Antibody Fv variants against a HigA family antidote protein

The target is an addiction module antidote protein of the HigA family, from an unclassified Stenotrophomonas. The site is a mostly helical surface near its amino terminus, where hydrophobic side chains lie among charged ones.

Target sequence: MSNVTSLLPVRPGTFLVEKYMVPMGISIDELATDLRVSPALVADIIAGRKGVSAETAMRLGRYFRTTYQFWFQMQLDYDMHDARIKYADSVDRIEPMEGRKVPPSADVLRFRR

Starting antibody Fv: VH: DVQLQESGPSLVKPSQTLSLTCSVTGDLSRFFYLSWIRKFPGNRLEYMGYVIVYGDTHYNPSLKSRISITRDTSKNQYYLDLNSVTTEDTATYYCANSGPLYWGQGTLVTVSA VL: DIVLTQSPATLSVTPGNSVSLSCRASQSVENGLHWYQQKSHESPRLLIKAAEKRLSGIPSRFSGSGSGTDFTLSINSVETEDFGMYFCQQGKTKPATFGGGTKLEIK

Binder residues carry H: for the heavy chain or L: for the light chain, and residues without a prefix belong to the target. Numbering is sequential along each chain and follows no antibody scheme. Every structure and outcome here is a computed view of the interface, and none is a lab measurement. Each variant is made from the baseline, the best design so far, and compared with it.

Swapping H:isoleucine 52 to leucine in the starting design shifts predicted binding favorably. Both side chains rest against Val17 and Glu18 from CDR-H2, so their own contacts do not explain the gain. Elsewhere, H:Asp56 no longer lies near the like charge of Glu18 and L:Asn31 reaches Met24, although L:Lys92 comes close to Lys19. Leucine's different branching may let the interface settle more comfortably. This variant becomes the baseline.

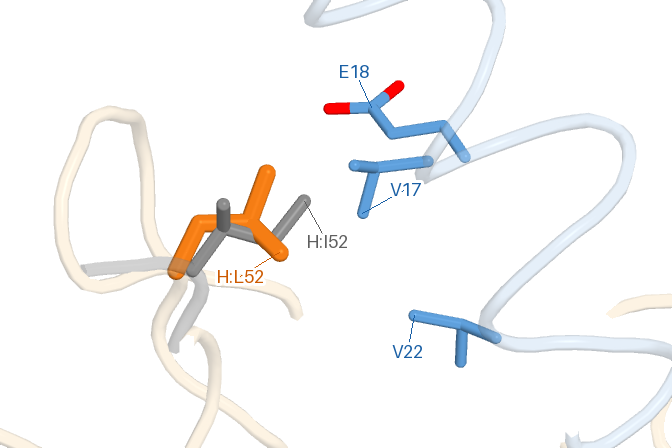
H:isoleucine 52 to leucine, with the old side chain in gray, the new one in orange and target residues Val17, Glu18 and Val22 in blue. Only one of the repeated predictions is pictured each time, with dashes for its possible hydrogen bonds; the text goes by what most predictions agree on, which may be fewer bonds.

With L:lysine 92 to valine, predicted binding stays about where it was. This CDR-L3 swap removes the positive charge near Lys19, but valine only grazes Pro23 and Met24, and L:Asn31 slips off Met24. Either the repulsion costs little or the changes offset each other. The baseline keeps its lysine.

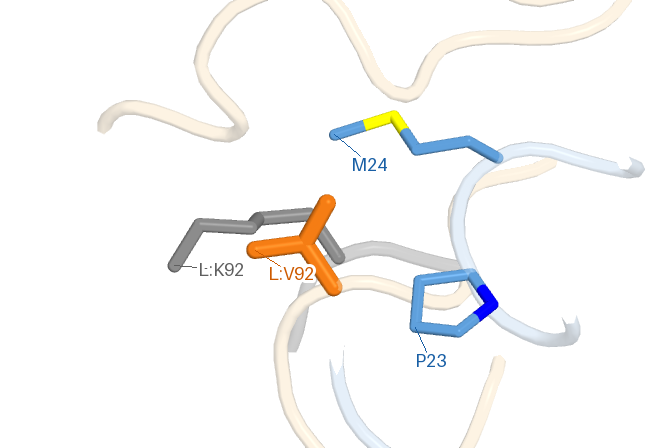
L:lysine 92 to valine, beside target residues Pro23 and Met24.

The outcome of H:tyrosine 54 to asparagine is a predicted gain in binding. The CDR-H2 tyrosine lies against Ile46 and Ala47, with its backbone hydrogen-bonded to Arg11. Asparagine fits against Arg11 and Ala47 and hydrogen-bonds to Thr14 and the Ile46 backbone. Around it, H:Phe32 reaches Ile46, H:Leu52 moves from Glu18 to Thr14, and H:Tyr50 meets Glu18 as H:His58 loses its hydrogen bond there. A compact polar residue seems to suit this spot better than a large ring. The swap is carried forward.

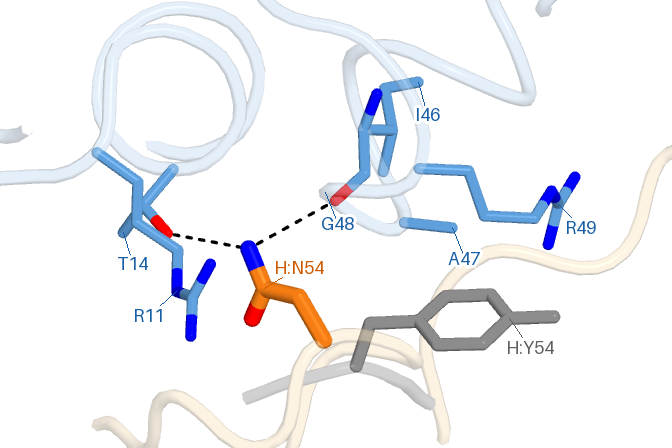
H:tyrosine 54 to asparagine, with target residues including Arg11, Thr14, Ile46 and Ala47.

For this binder, combining H:arginine 30 to tryptophan, L:glycine 32 to arginine and L:glycine 91 to leucine is predicted to hinder binding severely. In CDR-H1, tryptophan keeps arginine's contacts with Ile28 and Pro39 but cannot replace its salt bridge to Asp29. The light-chain glycines scarcely reach the target, whereas L:Arg32 presses on Pro23 and Met24, and L:Leu91 on Val22 and Pro23. The lost charge pair or crowding around Pro23 could be responsible, and the variant cannot separate them. The baseline stands.

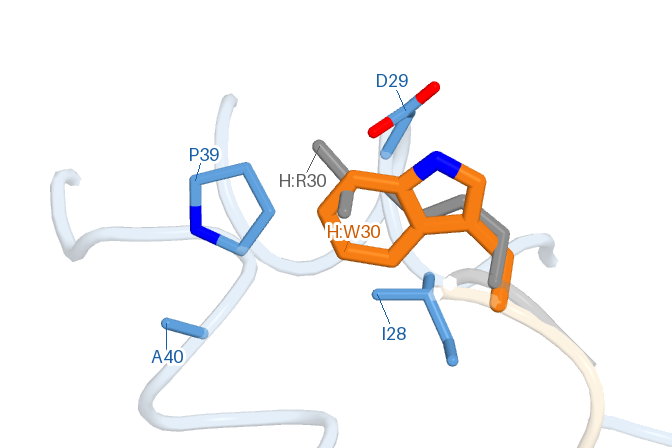
H:arginine 30 to tryptophan, near target residues Ile28, Asp29, Pro39 and Ala40.

The binder is changed by H:phenylalanine 32 to histidine, and what follows is weaker predicted binding. This CDR-H1 phenylalanine sits on a hydrophobic patch formed by Val17, Met21, Ile28 and Ile46. Histidine loses Met21, and its smaller, more polar ring is probably a poorer match for the rest. New contacts with Glu18 from H:Tyr50 and L:Lys94 do not compensate. Phenylalanine stays.

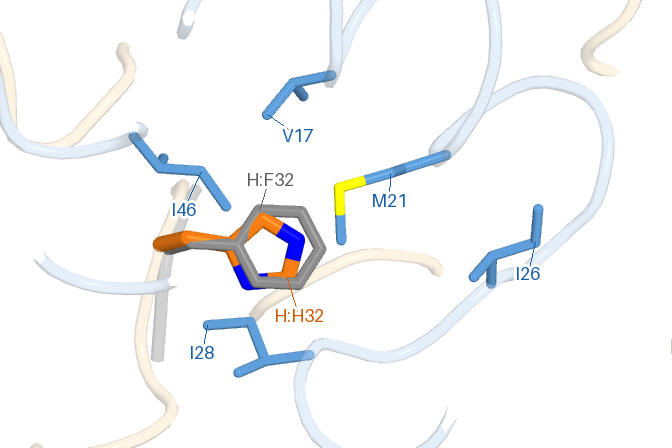
H:phenylalanine 32 to histidine, among target residues Val17, Met21, Ile26, Ile28 and Ile46.

Placed in the baseline, H:leucine 28 to serine shifts predicted binding unfavorably. Neither residue makes lasting contact with the target, yet H:Asn54 loses its packing against Arg11, and H:Asp56 loses the salt bridge it makes to Arg11 in the baseline. The effect looks indirect, perhaps because leucine supports the shape of CDR-H1 and the neighboring loop. The swap is dropped.

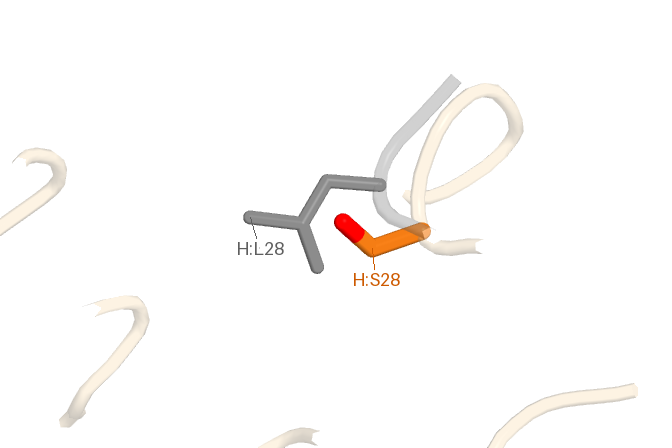
H:leucine 28 to serine, with no target residue near enough to draw.

When it comes to H:serine 29 to asparagine, predicted binding gets much worse. Both residues only brush Ile28 and Ala43, and again H:Asn54 and H:Asp56 lose their hold on Arg11. Local contacts do not explain the size of the loss, though this part of CDR-H1 may need a small residue to keep its shape. Serine remains.

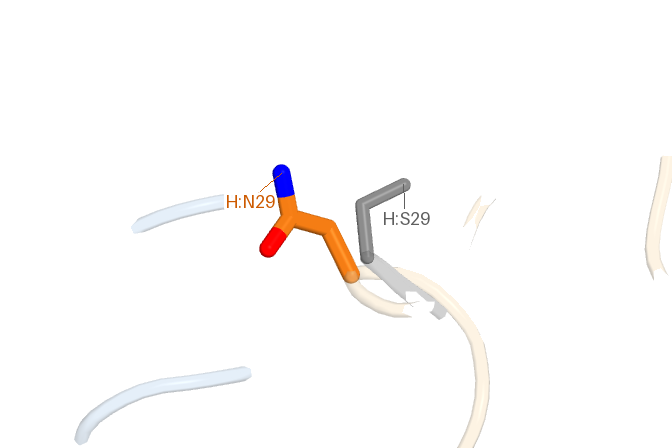
H:serine 29 to asparagine, with no target residue within drawing range.

The outcome of H:valine 53 to threonine, H:glycine 99 to valine and L:glycine 91 to alanine together is a gain in predicted binding. Threonine keeps valine's contact with Ala47. In CDR-H3, where glycine only skims Ser27, H:Val99 lies along Gly25, Ile26 and Ser27. In CDR-L3, L:Ala91 reaches Val22. Glu18 also gains a hydrogen bond from H:Tyr50 and packing from L:Lys94. Modest nonpolar side chains plausibly fill space left by the glycines, but no single swap can take the credit. All three enter the baseline.

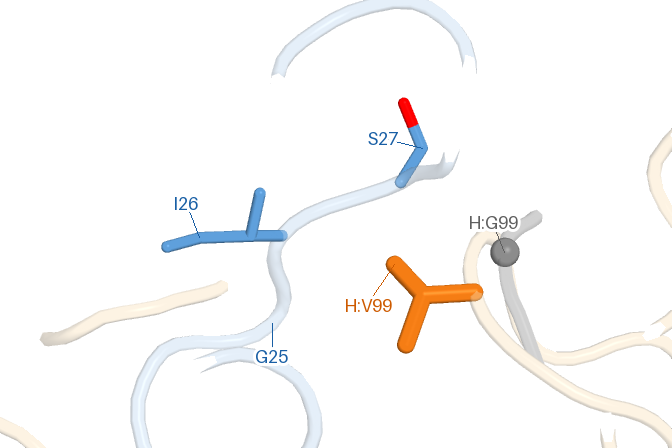
H:glycine 99 to valine, next to target residues Gly25, Ile26 and Ser27.

For this binder, the set of H:tyrosine 50 to leucine, L:asparagine 31 to methionine and L:alanine 91 to isoleucine greatly hinders modelled binding. Leucine gives up tyrosine's hydrogen bond and packing with Glu18, methionine loses asparagine's contact with Met24, and isoleucine sits on Pro23 and Met24 instead of Val22. H:His58 picks up Glu18, but H:Asp56 now lies near that like charge, and CDR-H2 loses contacts with Arg11, Ile46 and Ala47. The missing tyrosine or the bulk of L:Ile91 may unseat the loop. None of these swaps is kept.

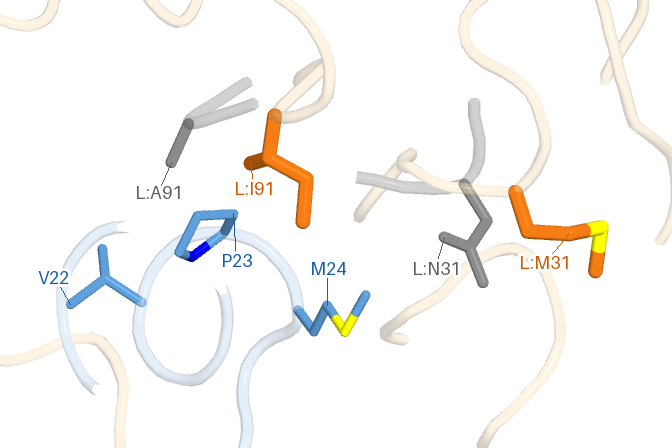
L:alanine 91 to isoleucine and L:asparagine 31 to methionine, with target residues Val22, Pro23 and Met24.

The binder is changed by H:asparagine 54 to aspartate, H:aspartate 56 to arginine and L:alanine 91 to tyrosine. What follows is a large predicted impairment. H:Asp54 holds none of asparagine's contacts. H:Arg56 pairs with Glu18, but the charge reversal gives up the salt bridge to Arg11 and the hydrogen bond to Thr14, while H:Tyr50 leaves Glu18. L:Tyr91 trades Val22 for Pro23 and Met24. The new salt bridge apparently cannot offset a disrupted polar network, added light-chain bulk, or both. The baseline is unchanged.

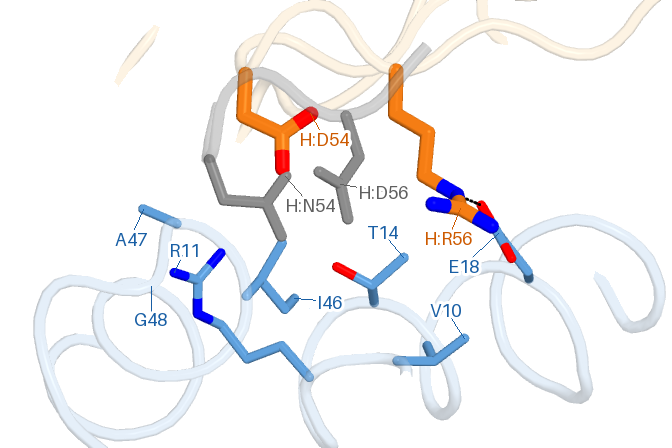
H:asparagine 54 to aspartate and H:aspartate 56 to arginine, with target residues including Arg11, Thr14, Glu18, Ile46 and Ala47.

Placed together in the baseline, H:tyrosine 33 to leucine, H:histidine 58 to leucine and L:glycine 32 to alanine shift predicted binding favorably. H:Leu33 only grazes Val17 and Val22, where tyrosine rests firmly on Val22, and H:Leu58 is as marginal to Glu18 as histidine. The added packing is on Pro23, which now meets both L:Ala32 in CDR-L1 and L:Ala91. A closer fit around this proline is a plausible reason, though the heavy-chain swaps may also contribute. All three are carried forward.

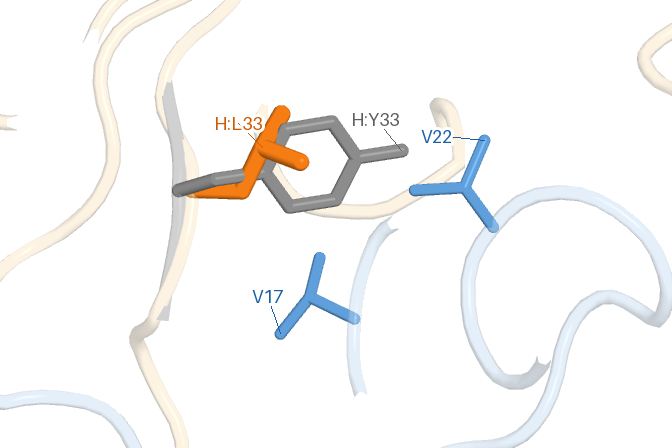
H:tyrosine 33 to leucine, near target residues Val17 and Val22.

With H:phenylalanine 32 to tyrosine, L:alanine 32 to methionine and L:lysine 49 to glycine, predicted binding gets worse. Tyrosine keeps phenylalanine's contacts but brings a hydroxyl to a nonpolar patch. Methionine extends from Pro23 to Met24, while L:Ala91 loses Val22. Removing the framework lysine erases a salt bridge to Glu30 and a hydrogen bond to the Gly25 backbone. That is the most visible loss, although its cost is not isolated. The variant is set aside.

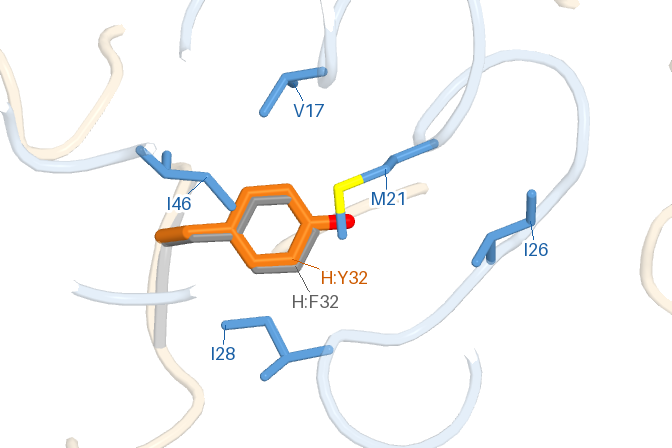
H:phenylalanine 32 to tyrosine, among target residues Val17, Met21, Ile26, Ile28 and Ile46.

The outcome of H:phenylalanine 32 to methionine, H:threonine 53 to histidine and H:aspartate 56 to glycine is a large loss of predicted binding. Histidine still meets Ala47, but methionine misses Val17, and glycine has no side chain to engage Arg11 or Thr14. H:Leu52 also leaves Val17, and H:Asn54 loses Arg11 and its hydrogen bond to Ile46. Weakening the hydrophobic patch and the adjacent polar network at once probably explains the drop. The baseline holds.

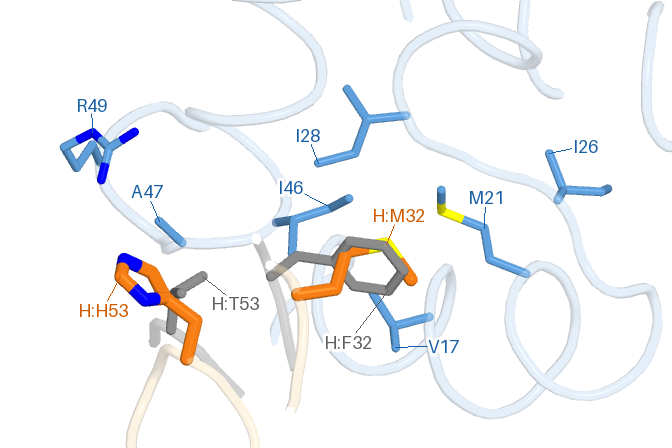
H:phenylalanine 32 to methionine and H:threonine 53 to histidine, with target residues including Val17, Met21, Ile28, Ile46 and Ala47.

For this binder, H:asparagine 54 to serine is predicted to be roughly binding-neutral. Serine still fits against Arg11 and Ala47 but lacks the hydrogen bonds to Thr14 and Ile46, while H:Leu58 gains contact with Glu18. This suggests that asparagine's earlier advantage over tyrosine owes more to size than to those bonds. Asparagine stays in the baseline.

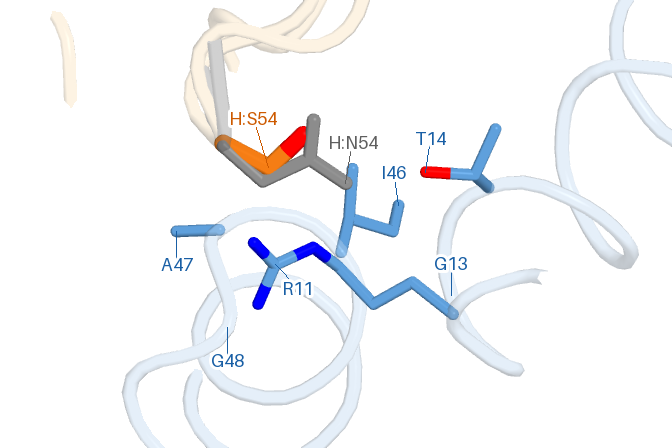
H:asparagine 54 to serine, with target residues including Arg11, Thr14, Ile46 and Ala47.

The binder is changed by L:lysine 94 to serine, with no net effect on predicted binding. The CDR-L3 lysine lies against Glu18 and forms a salt bridge with it. Serine makes no stable contact, and the hydrogen bond from H:Tyr50 to Glu18 goes too. These interactions seem to add little, perhaps because water serves the glutamate nearly as well. Lysine is retained.

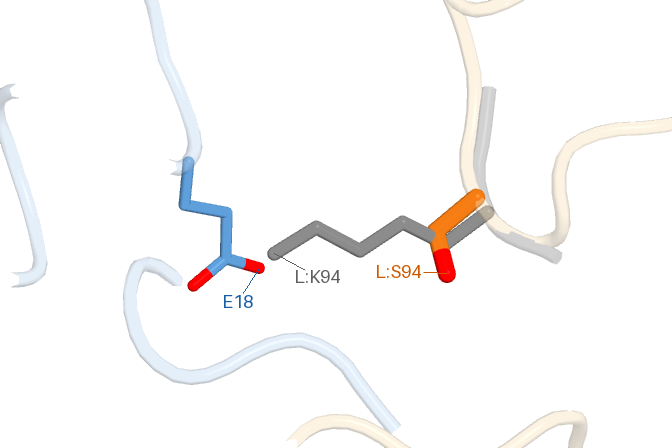
L:lysine 94 to serine, beside target residue Glu18.

Placed in the baseline, H:leucine 58 to methionine leaves predicted binding about where it was. Both side chains only skim Glu18, consistent with a tolerant CDR-H2 position at the rim of the interface. The swap is not adopted.

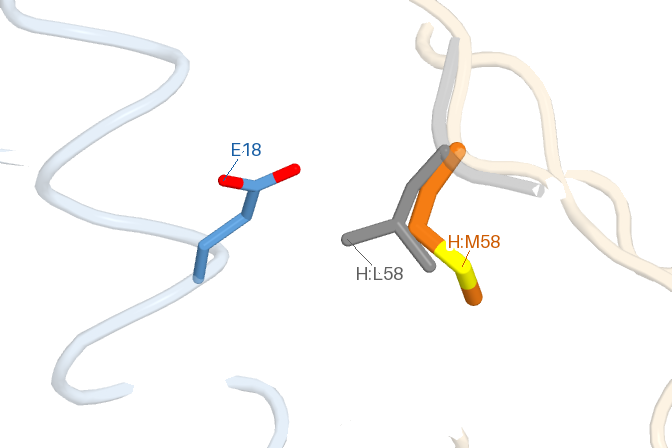
H:leucine 58 to methionine, beside target residue Glu18.

The best design overall carries H:Leu33, H:Leu52, H:Thr53, H:Asn54, H:Leu58, H:Val99, L:Ala32 and L:Ala91. It is predicted to bind far better than the starting design, and its interface is modelled with confidence.

Final sequence: VH: DVQLQESGPSLVKPSQTLSLTCSVTGDLSRFFLLSWIRKFPGNRLEYMGYVLTNGDTLYNPSLKSRISITRDTSKNQYYLDLNSVTTEDTATYYCANSVPLYWGQGTLVTVSA VL: DIVLTQSPATLSVTPGNSVSLSCRASQSVENALHWYQQKSHESPRLLIKAAEKRLSGIPSRFSGSGSGTDFTLSINSVETEDFGMYFCQQAKTKPATFGGGTKLEIK

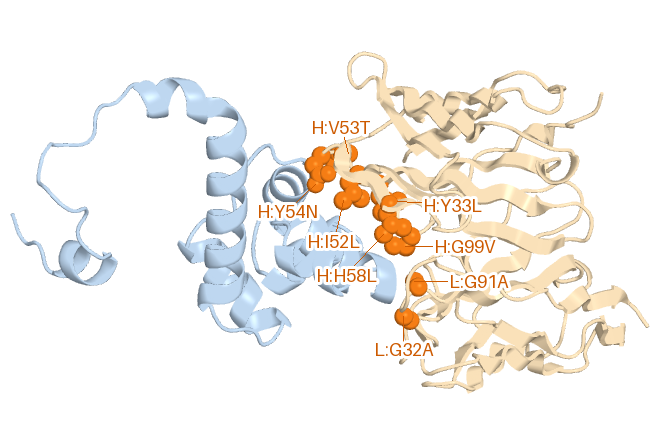
The whole final complex, with the target in pale blue, the binder in pale orange and side chains that differ from the start as orange spheres.

The predictions favor a hydrophobic center with matched charges around it. At the center, H:Phe32 covers Val17, Met21, Ile28 and Ile46, with H:Leu52 alongside on Thr14 and Val17. Near Arg11 and Ala47, a compact neutral residue is favored, either H:Asn54 or H:Ser54. Around these, H:Asp56 pairs with Arg11, H:Arg30 with Asp29 and L:Lys49 with Glu30. Every variant replacing one of those charged residues fares worse, though always alongside other swaps. The charges of L:Lys92 and L:Lys94 appear to matter little.

Along the target stretch from Val22 to Gly25, the predictions favor modest nonpolar side chains, namely L:Ala32, L:Ala91 and H:Val99. They lean against bulky residues at those two light-chain positions and against losing H:Tyr50, although all of this evidence comes from combined swaps. The clearest things to avoid, each tested alone, are histidine in place of H:Phe32, serine in place of H:Leu28 and asparagine in place of H:Ser29. The last two show that residues with little or no target contact can still be worth preserving for predicted binding.